# Side-chain replacements in a minibinder against dTDP-4-dehydrorhamnose 3,5-epimerase

The target is dTDP-4-dehydrorhamnose 3,5-epimerase, a bacterial enzyme of the dTDP-L-rhamnose pathway. The site consists mainly of a strand near its N-terminus, strands from the middle of the chain, and their adjoining loops.

Target sequence: MRNDQVLITKLKVIQVEGGDVKHAFKSSEDSFKGFGEAYFSSIKAGHIKGWKRHTKMTCNLIVPIGTVKFVVGTEESGFKHFVIGEGNHCRISIPPDYWFAFKGVSDVDSLILNISDIEHSETESIKCDLDTFKYNWEN

Starting binder, 76 residues: NPQLIFRDGGITVSLAYDDDMPIEEAVRNIVEEVREAGAENGYTEEETVELILDIMMIVLGVTREEAERLYEEALQ

Predicted structure:
Amino acid sequence: MRNDQVLITKLKVIQVEGGDVKHAFKSSEDSFKGFGEAYFSSIKAGHIKGWKRHTKMTCNLIVPIGTVKFVVGTEESGFKHFVIGEGNHCRISIPPDYWFAFKGVSDVDSLILNISDIEHSETESIKCDLDTFKYNWEN
Amino acid sequence: NPQLIFRDGGITVSLAYDDDMPIEEAVRNIVEEVREAGAENGYTEEETVELILDIMMIVLGVTREEAERLYEEALQ
């Protein structure tokens, strides 16, 4: 059985008078698996949220304001970081069964858009304390 | 360890890297993988370099200026 991978997709930023247009997600993309829900969340500069794991949901996360370090992995594979936001506009897609946490790394608070393929359900969403996994957030 | 799959338009780059890897080795691996993918997909040298820098900023957490410096050092 093929394991799904963490996917980073470069997104367009279209410069127009009065402000830019930042692309987010199109239903025509191969990575689109259907629409469940979309929501914004925020994270203050220097703050860390996590760990979270979904057993069914794919999260598609975009950072239109600020910059966020996402840390993603499994106990078996270890953890890797991915930094996205303003200046390098990308979407990170996290398949089910990866643990992830994230830190605001810009001087300003960051805004995160999550577009997922299923609606949130407590029966598929698992959380644990930040100290559950040893990760050096200062590197 | 998880692989990164990076997409930019029609190109897909798959990276295998280790967070414990020395930064110079990580940069060389990124350069090698992106150049191979770019050549297979008809990217210009300019497009390939931009993709290298984008990926370095993402996976190494460095600024654009630092990515440019590390890239130049890797060419030596």
């Amino acid at each position: 059985m093929r394991n799904d991978q963490v996917l980073i997709t470069k997104l367009k930023v279209i410069q127009v008078e009065g402000g830019d247009v930042k692309h987010a997600f199109k239903s025509s993309e191969d990575s689109f698996k259907g629409f469940g829900e979309a929501y914004f969340s925020s994270i203050k500069a220097g703050h860390i949220k996590g760990w979270k794991r979904h057993t069914k949901m794919t999260c598609n996360l975009i950072v239109p304001i600020g910059t966020v370090k996402f840390v993603v992995g499994t106990e078996e594979s270890g953890f890797k970081h991915f930094v996205i936001g303003e200046g390098n506009h990308c979407r990170i897609s996290i398949p089910p069964d990866y643990w992830f946490a994230f830190k605001g790394v810009s001087d300003v608070d960051s805004l995160i858009l999550n577009i997922s393929d299923i609606e949130h359900s407590e029966t598929e969403s698992i959380k644990c304390d930040l100290d559950t996994f040893k990760y050096n957030w200062e590197n | 360890n998880p692989q990164l799959i990076f997409r930019d338009g029609g190109i897909t780059v798959s990276l295998a890297y280790d967070d414990d890897m020395p930064i110079e080795e990580a940069v060389r691996n990124i350069v090698e993988e992106v150049r191979e993918a770019g050549a297979e997909n008809g990217y210009t040298e300019e497009e390939t370099v931009e993709l290298i820098l984008d990926i370095m900023m993402i996976v190494l957490g460095v600024t654009r200026e630092e990515a440019e410096r590390l890239y130049e050092e890797a060419l030596q």

The binder's first strand pairs with the backbone of target Val6, Ile8 and Lys10, while its second helix lies against target Phe82, Ile84 and Asn88. All structures and binding outcomes here are computed predictions, not measurements. Each mutant is built on the best design so far and replaces it only if predicted to bind better.

## Arg7Gln

Binder Arg7, in the first strand, touches target Leu7 and makes backbone hydrogen bonds with Ile8 and Lys10. The Arg7Gln mutant is predicted to bind about as tightly as the starting design. Glutamine keeps these contacts, so the positive charge seems dispensable.

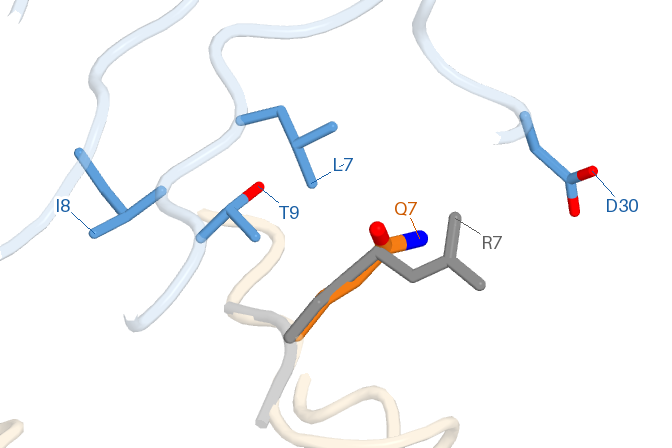
Arg7Gln beside target Leu7, Ile8 and Thr9, with the old side chain gray, the new one orange and target residues blue. Only one of the repeated predictions is pictured each time, with dashes for its possible hydrogen bonds; the text goes by what most predictions agree on, which may be fewer bonds.

## Asp54Glu

Binder Asp54, in the second helix, forms a salt bridge with target Lys10 and contacts Asn88. When Asp54Glu is modeled, the complex is essentially unaffected. The salt bridge survives, suggesting that either acid can reach the lysine.

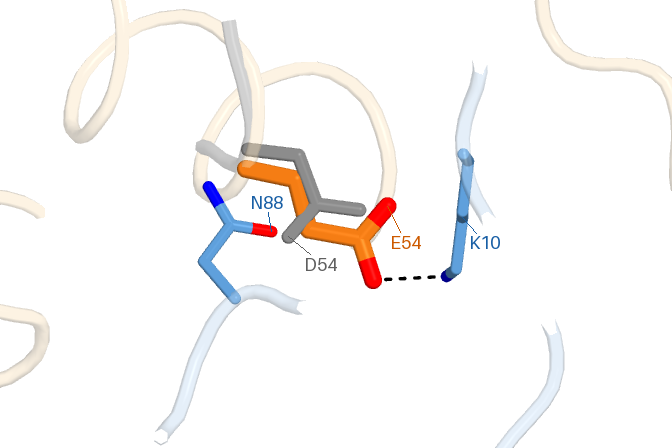
Asp54Glu with target Lys10 and Asn88.

## Asp19Asn

Asp19, in a binder loop, rests against target Lys80. Following Asp19Asn, the binder is expected to hold the target about as tightly as before. Asparagine trades that contact for a hydrogen bond to the backbone of target Phe79, apparently an even exchange.

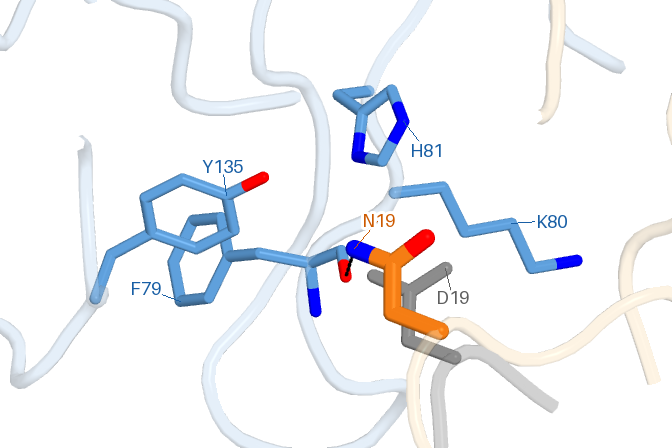
Asp19Asn with target Phe79, Lys80 and His81.

## Arg7Ile and Asp8Tyr

Binder Arg7 touches target Leu7, and its loop neighbor Asp8 touches target Lys10. The predicted verdict on Arg7Ile with Asp8Tyr is a roughly equivalent binder. Both new side chains keep those partners, and although position 7 loses its backbone bond to Lys10, the pair shows no clear net cost.

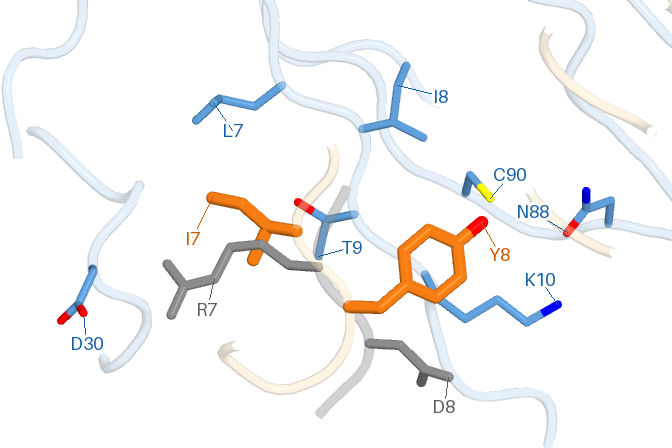
Arg7Ile and Asp8Tyr along target Leu7 through Lys10.

## Met57Tyr

Met57, in the binder's second helix, leans on target Asn88. Predicted binding after Met57Tyr is weaker. Tyrosine retains Asn88 and also reaches target Val83, so the contacts do not explain the loss. A rigid ring may fit less comfortably than flexible methionine.

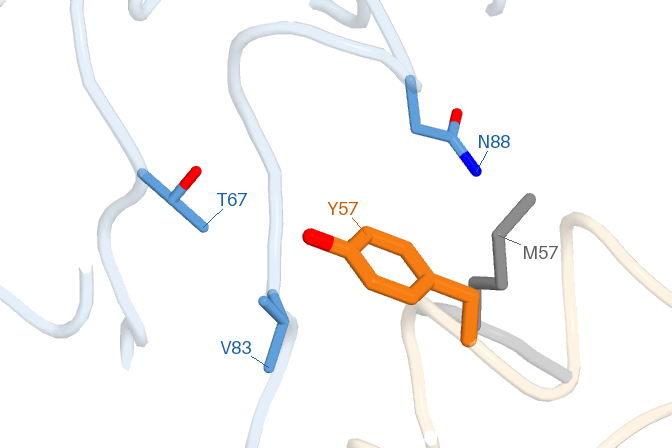
Met57Tyr with target Thr67, Val83 and Asn88.

## Pro2Arg

Pro2, in the binder's N-terminal loop, touches target Ser77 and Lys80. The Pro2Arg mutant is computed to bind about as strongly as the best design so far. Arginine runs along target Ser77 through Lys80 and adds hydrogen bonds with Phe79 and Lys80. These may only repay the cost of desolvating and ordering a long, charged residue.

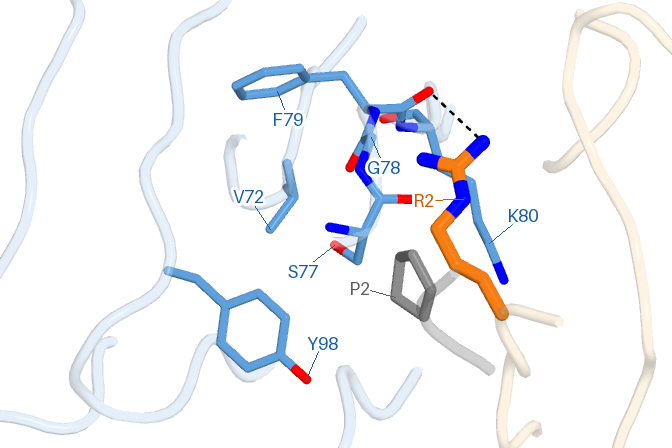
Pro2Arg with target Ser77, Gly78, Phe79 and Lys80.

## Leu4Met

Binder Leu4, in the first strand, sits against target Ile8 and Phe82. With Leu4Met, the predicted complex is about as tight as before. Methionine meets the same residues, as one might expect from a similarly sized hydrophobe.

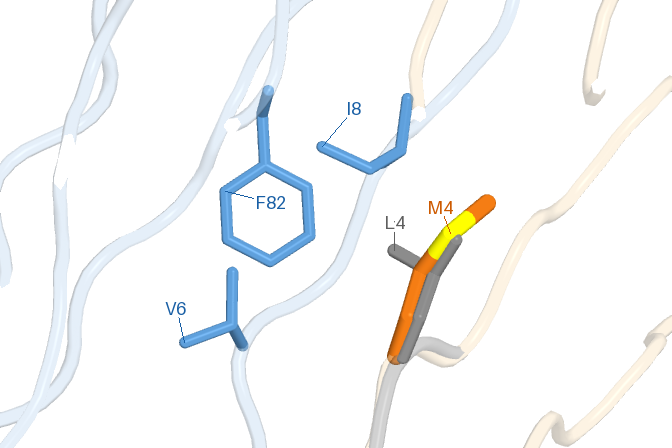
Leu4Met with target Val6, Ile8 and Phe82.

## Asp19Glu

Binder Asp19 contacts target Lys80. Modeling Asp19Glu leaves the stability of the complex about the same. Glutamate keeps Lys80 and adds hydrogen bonds to target His81 and Tyr135, which perhaps gain little over bonds to water.

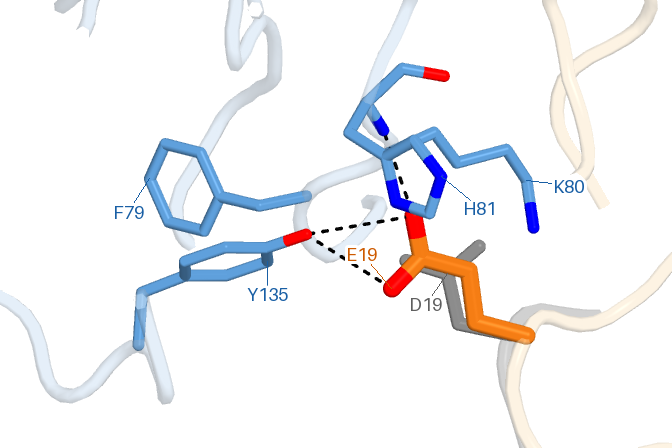
Asp19Glu with target Lys80, His81 and Tyr135.

## Ile58Phe

Binder Ile58, in the second helix, nestles against target Phe82, Ile84 and Asn88 and shares a backbone hydrogen bond with Val83. Following Ile58Phe, the binder is predicted to bind far less tightly. It can no longer be placed reliably on the target, so there are no new contacts to read. The ring is probably too large for this space.

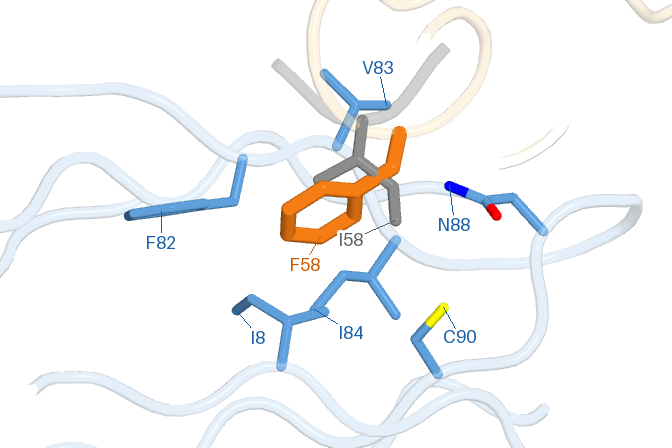
Ile58Phe with target Ile8, Phe82, Ile84 and Asn88.

## Tyr17Ile

Tyr17, in a binder loop, lies against target Lys80 and hydrogen-bonds to it through its own backbone. The computed verdict on Tyr17Ile is an improved binder, and it is carried forward. Isoleucine only grazes Lys80, but that lysine gains a salt bridge with binder Asp19 and a hydrogen bond with the backbone of binder Val59. The benefit may be indirect, with the replacement freeing the lysine to find better partners.

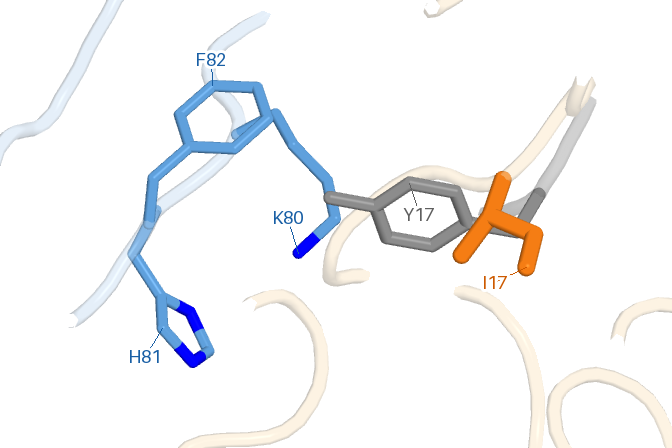
Tyr17Ile with target Lys80, His81 and Phe82.

## Asp8His and Ile17Glu

Binder Asp8 touches target Lys10, while Ile17 brushes target Lys80. Predicted binding after Asp8His with Ile17Glu is weaker than for the Tyr17Ile design. Histidine keeps the Lys10 contact. The glutamate's backbone bonds to Lys80, which loses its links to binder Asp19 and Val59. That is a plausible cause, though this pair cannot separate the replacements.

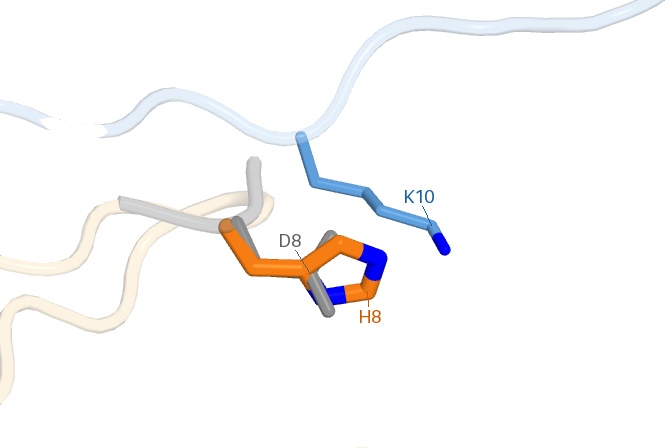
Asp8His with target Lys10.

## Gly61His

Gly61, in a binder loop, makes only glancing contact with target His81 and Val83. The Gly61His mutant is predicted to bind less strongly than the best design so far. Histidine contacts target Lys69, His81, Val83, Val105 and Asn139, a wider footprint that does not account for the decline. The loop may need a backbone conformation that glycine adopts more easily.

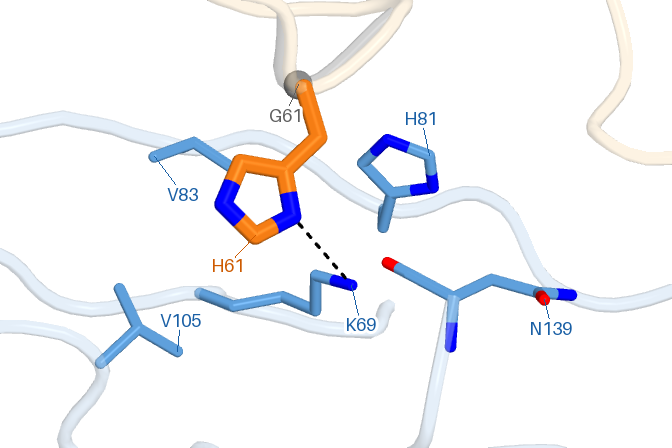
Gly61His with target Lys69, His81, Val83, Val105 and Asn139.

## Arg7Asp and Ile58Gln

Binder Arg7 now touches target Leu7 and Thr9, and Ile58 sits against target Phe82, Ile84 and Asn88. When Arg7Asp and Ile58Gln are modeled together, the complex is greatly destabilized, and no trustworthy bound arrangement emerges. A polar amide would suit the hydrophobic patch poorly, but either replacement could contribute.

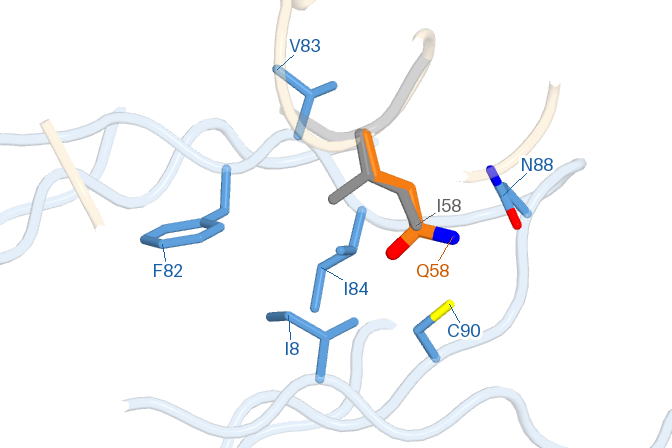
Ile58Gln, laid onto the earlier design's pose, with target Phe82, Ile84 and Asn88.

## Ile17Glu

Binder Ile17, lightly touching target Lys80, is now replaced alone. The Ile17Glu complex is predicted to be less tight than that of the best design so far. Again Lys80 bonds to the backbone at position 17 and loses binder Asp19 and Val59, so this happens without Asp8His. Tyrosine gives a similar arrangement, which supports the idea that the lysine's partners matter more than simply putting an acid nearby.

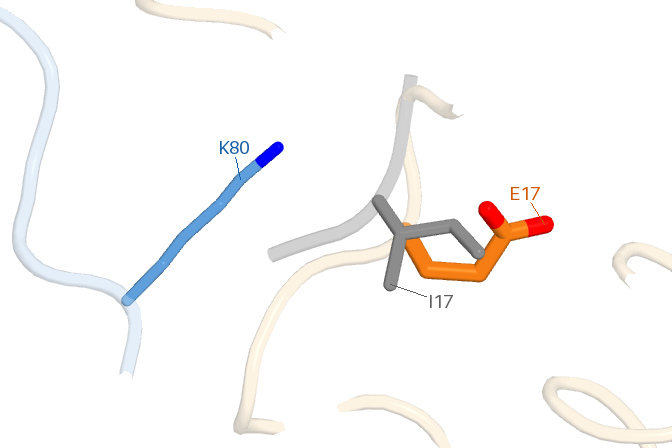
Ile17Glu with target Lys80.

## Asp54Asn and Ile58Ala

Binder Asp54 pairs with target Lys10, and Ile58 covers target Phe82 and Ile84. Following Asp54Asn and Ile58Ala, the binder is expected to bind far less tightly. Its position becomes too uncertain to assign contacts. The pair removes both a charge and hydrophobic bulk, and their shares of the loss are unknown.

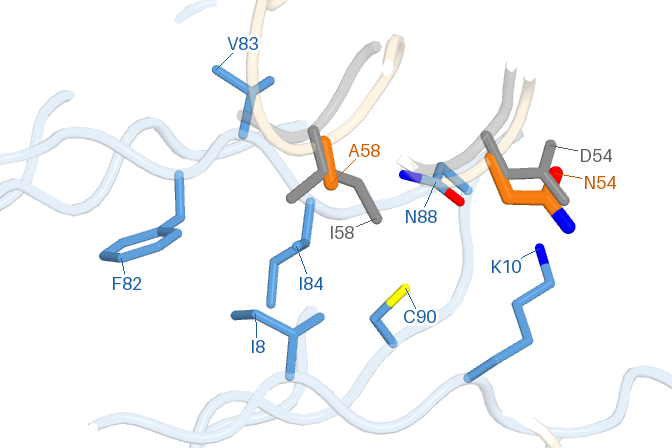
Asp54Asn and Ile58Ala with target Lys10, Phe82, Ile84 and Asn88.

## Ile58Val

Ile58Val trims one carbon from the binder side chain facing target Phe82, Ile84 and Asn88. The predicted verdict is an improved binder, so Val58 is kept alongside Ile17. Valine retains Phe82, Ile84 and the backbone bond with Val83, and touches target Ile8 instead of Asn88. It probably seats the helix more snugly while preserving a branched hydrophobic surface.

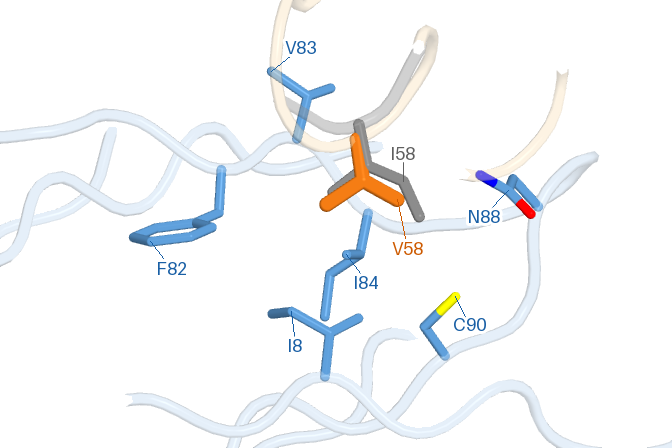
Ile58Val with target Ile8, Phe82, Val83 and Ile84.

## Leu4Phe

In the best design so far, binder Leu4 contacts target Phe82. Predicted binding after Leu4Phe is stronger, and the replacement is kept. The ring spans target Val6, Lys80 and Phe82. Since methionine made little difference earlier, the broader aromatic surface is the likely advantage.

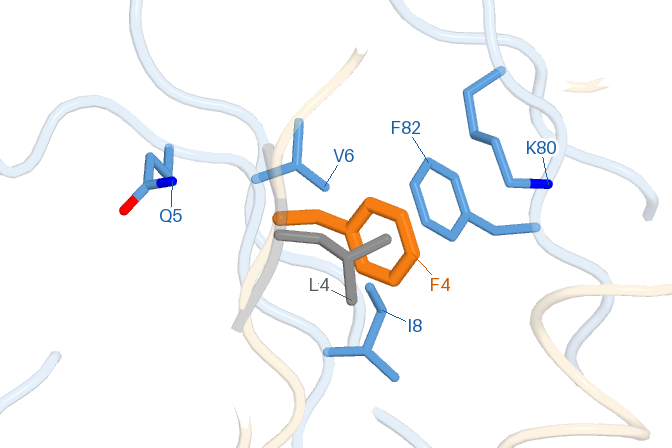
Leu4Phe with target Val6, Lys80 and Phe82.

## Pro2Phe and Arg7Asp

Binder Pro2 now touches target Lys80, while Arg7 touches target Leu7 within the strand pairing. The mutant with Pro2Phe and Arg7Asp is computed to bind more strongly than the best design so far, and both are kept. Phe2 reaches target Val6, Val72, Ser77, Lys80, Phe82 and Tyr98. Asp7 preserves the backbone bonds and touches target Thr9.

Covering that largely hydrophobic surface is an appealing explanation, but neither replacement is tested alone. The tolerance of Asp7 here does suggest that Gln58 was the main problem in the earlier pair.

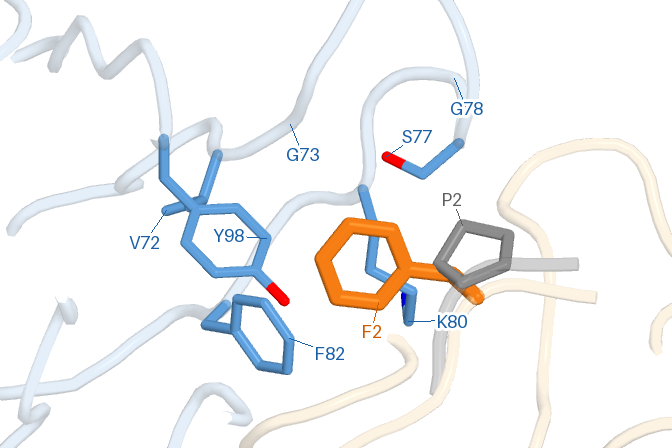
Pro2Phe with target Val72, Ser77, Lys80, Phe82 and Tyr98.

## What this target wants from a binder

The best design overall carries Pro2Phe, Leu4Phe, Arg7Asp, Tyr17Ile and Ile58Val. It is predicted to bind far better than the start, with a confidently modeled interface.

Final sequence: NFQFIFDDGGITVSLAIDDDMPIEEAVRNIVEEVREAGAENGYTEEETVELILDIMMVVLGVTREEAERLYEEALQ

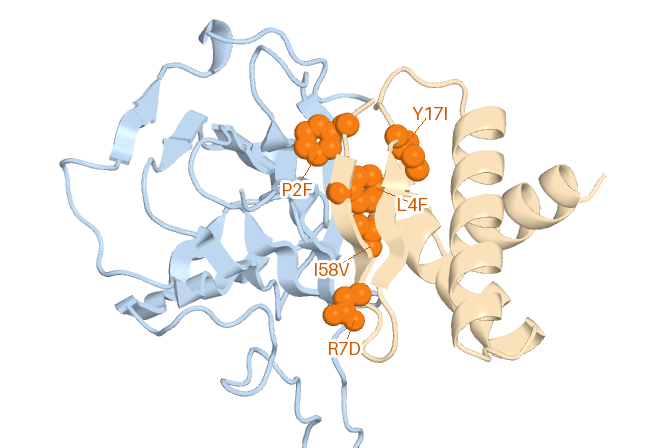
The final complex, with the target pale blue, the binder pale orange and side chains that differ from the start as orange spheres.

The predictions favor hydrophobic coverage around target Phe82, sized to each position. That means phenylalanine at binder position 4, probably another at 2, and a compact branched residue at 58, where valine does best. Binder positions 5 and 7 supply backbone strand pairing, and 7 accepts varied side chains.

Around this core, the favored design pairs binder Asp54 with target Lys10, a role glutamate can also fill, and binder Asp19 with target Lys80, apparently helped by isoleucine at 17. The predictions disfavor phenylalanine at 58, and probably glutamine or alanine there too, along with glutamate at 17, tyrosine at 57 and histidine in place of Gly61. Extra polar contacts at the rim bring no predicted gain by themselves.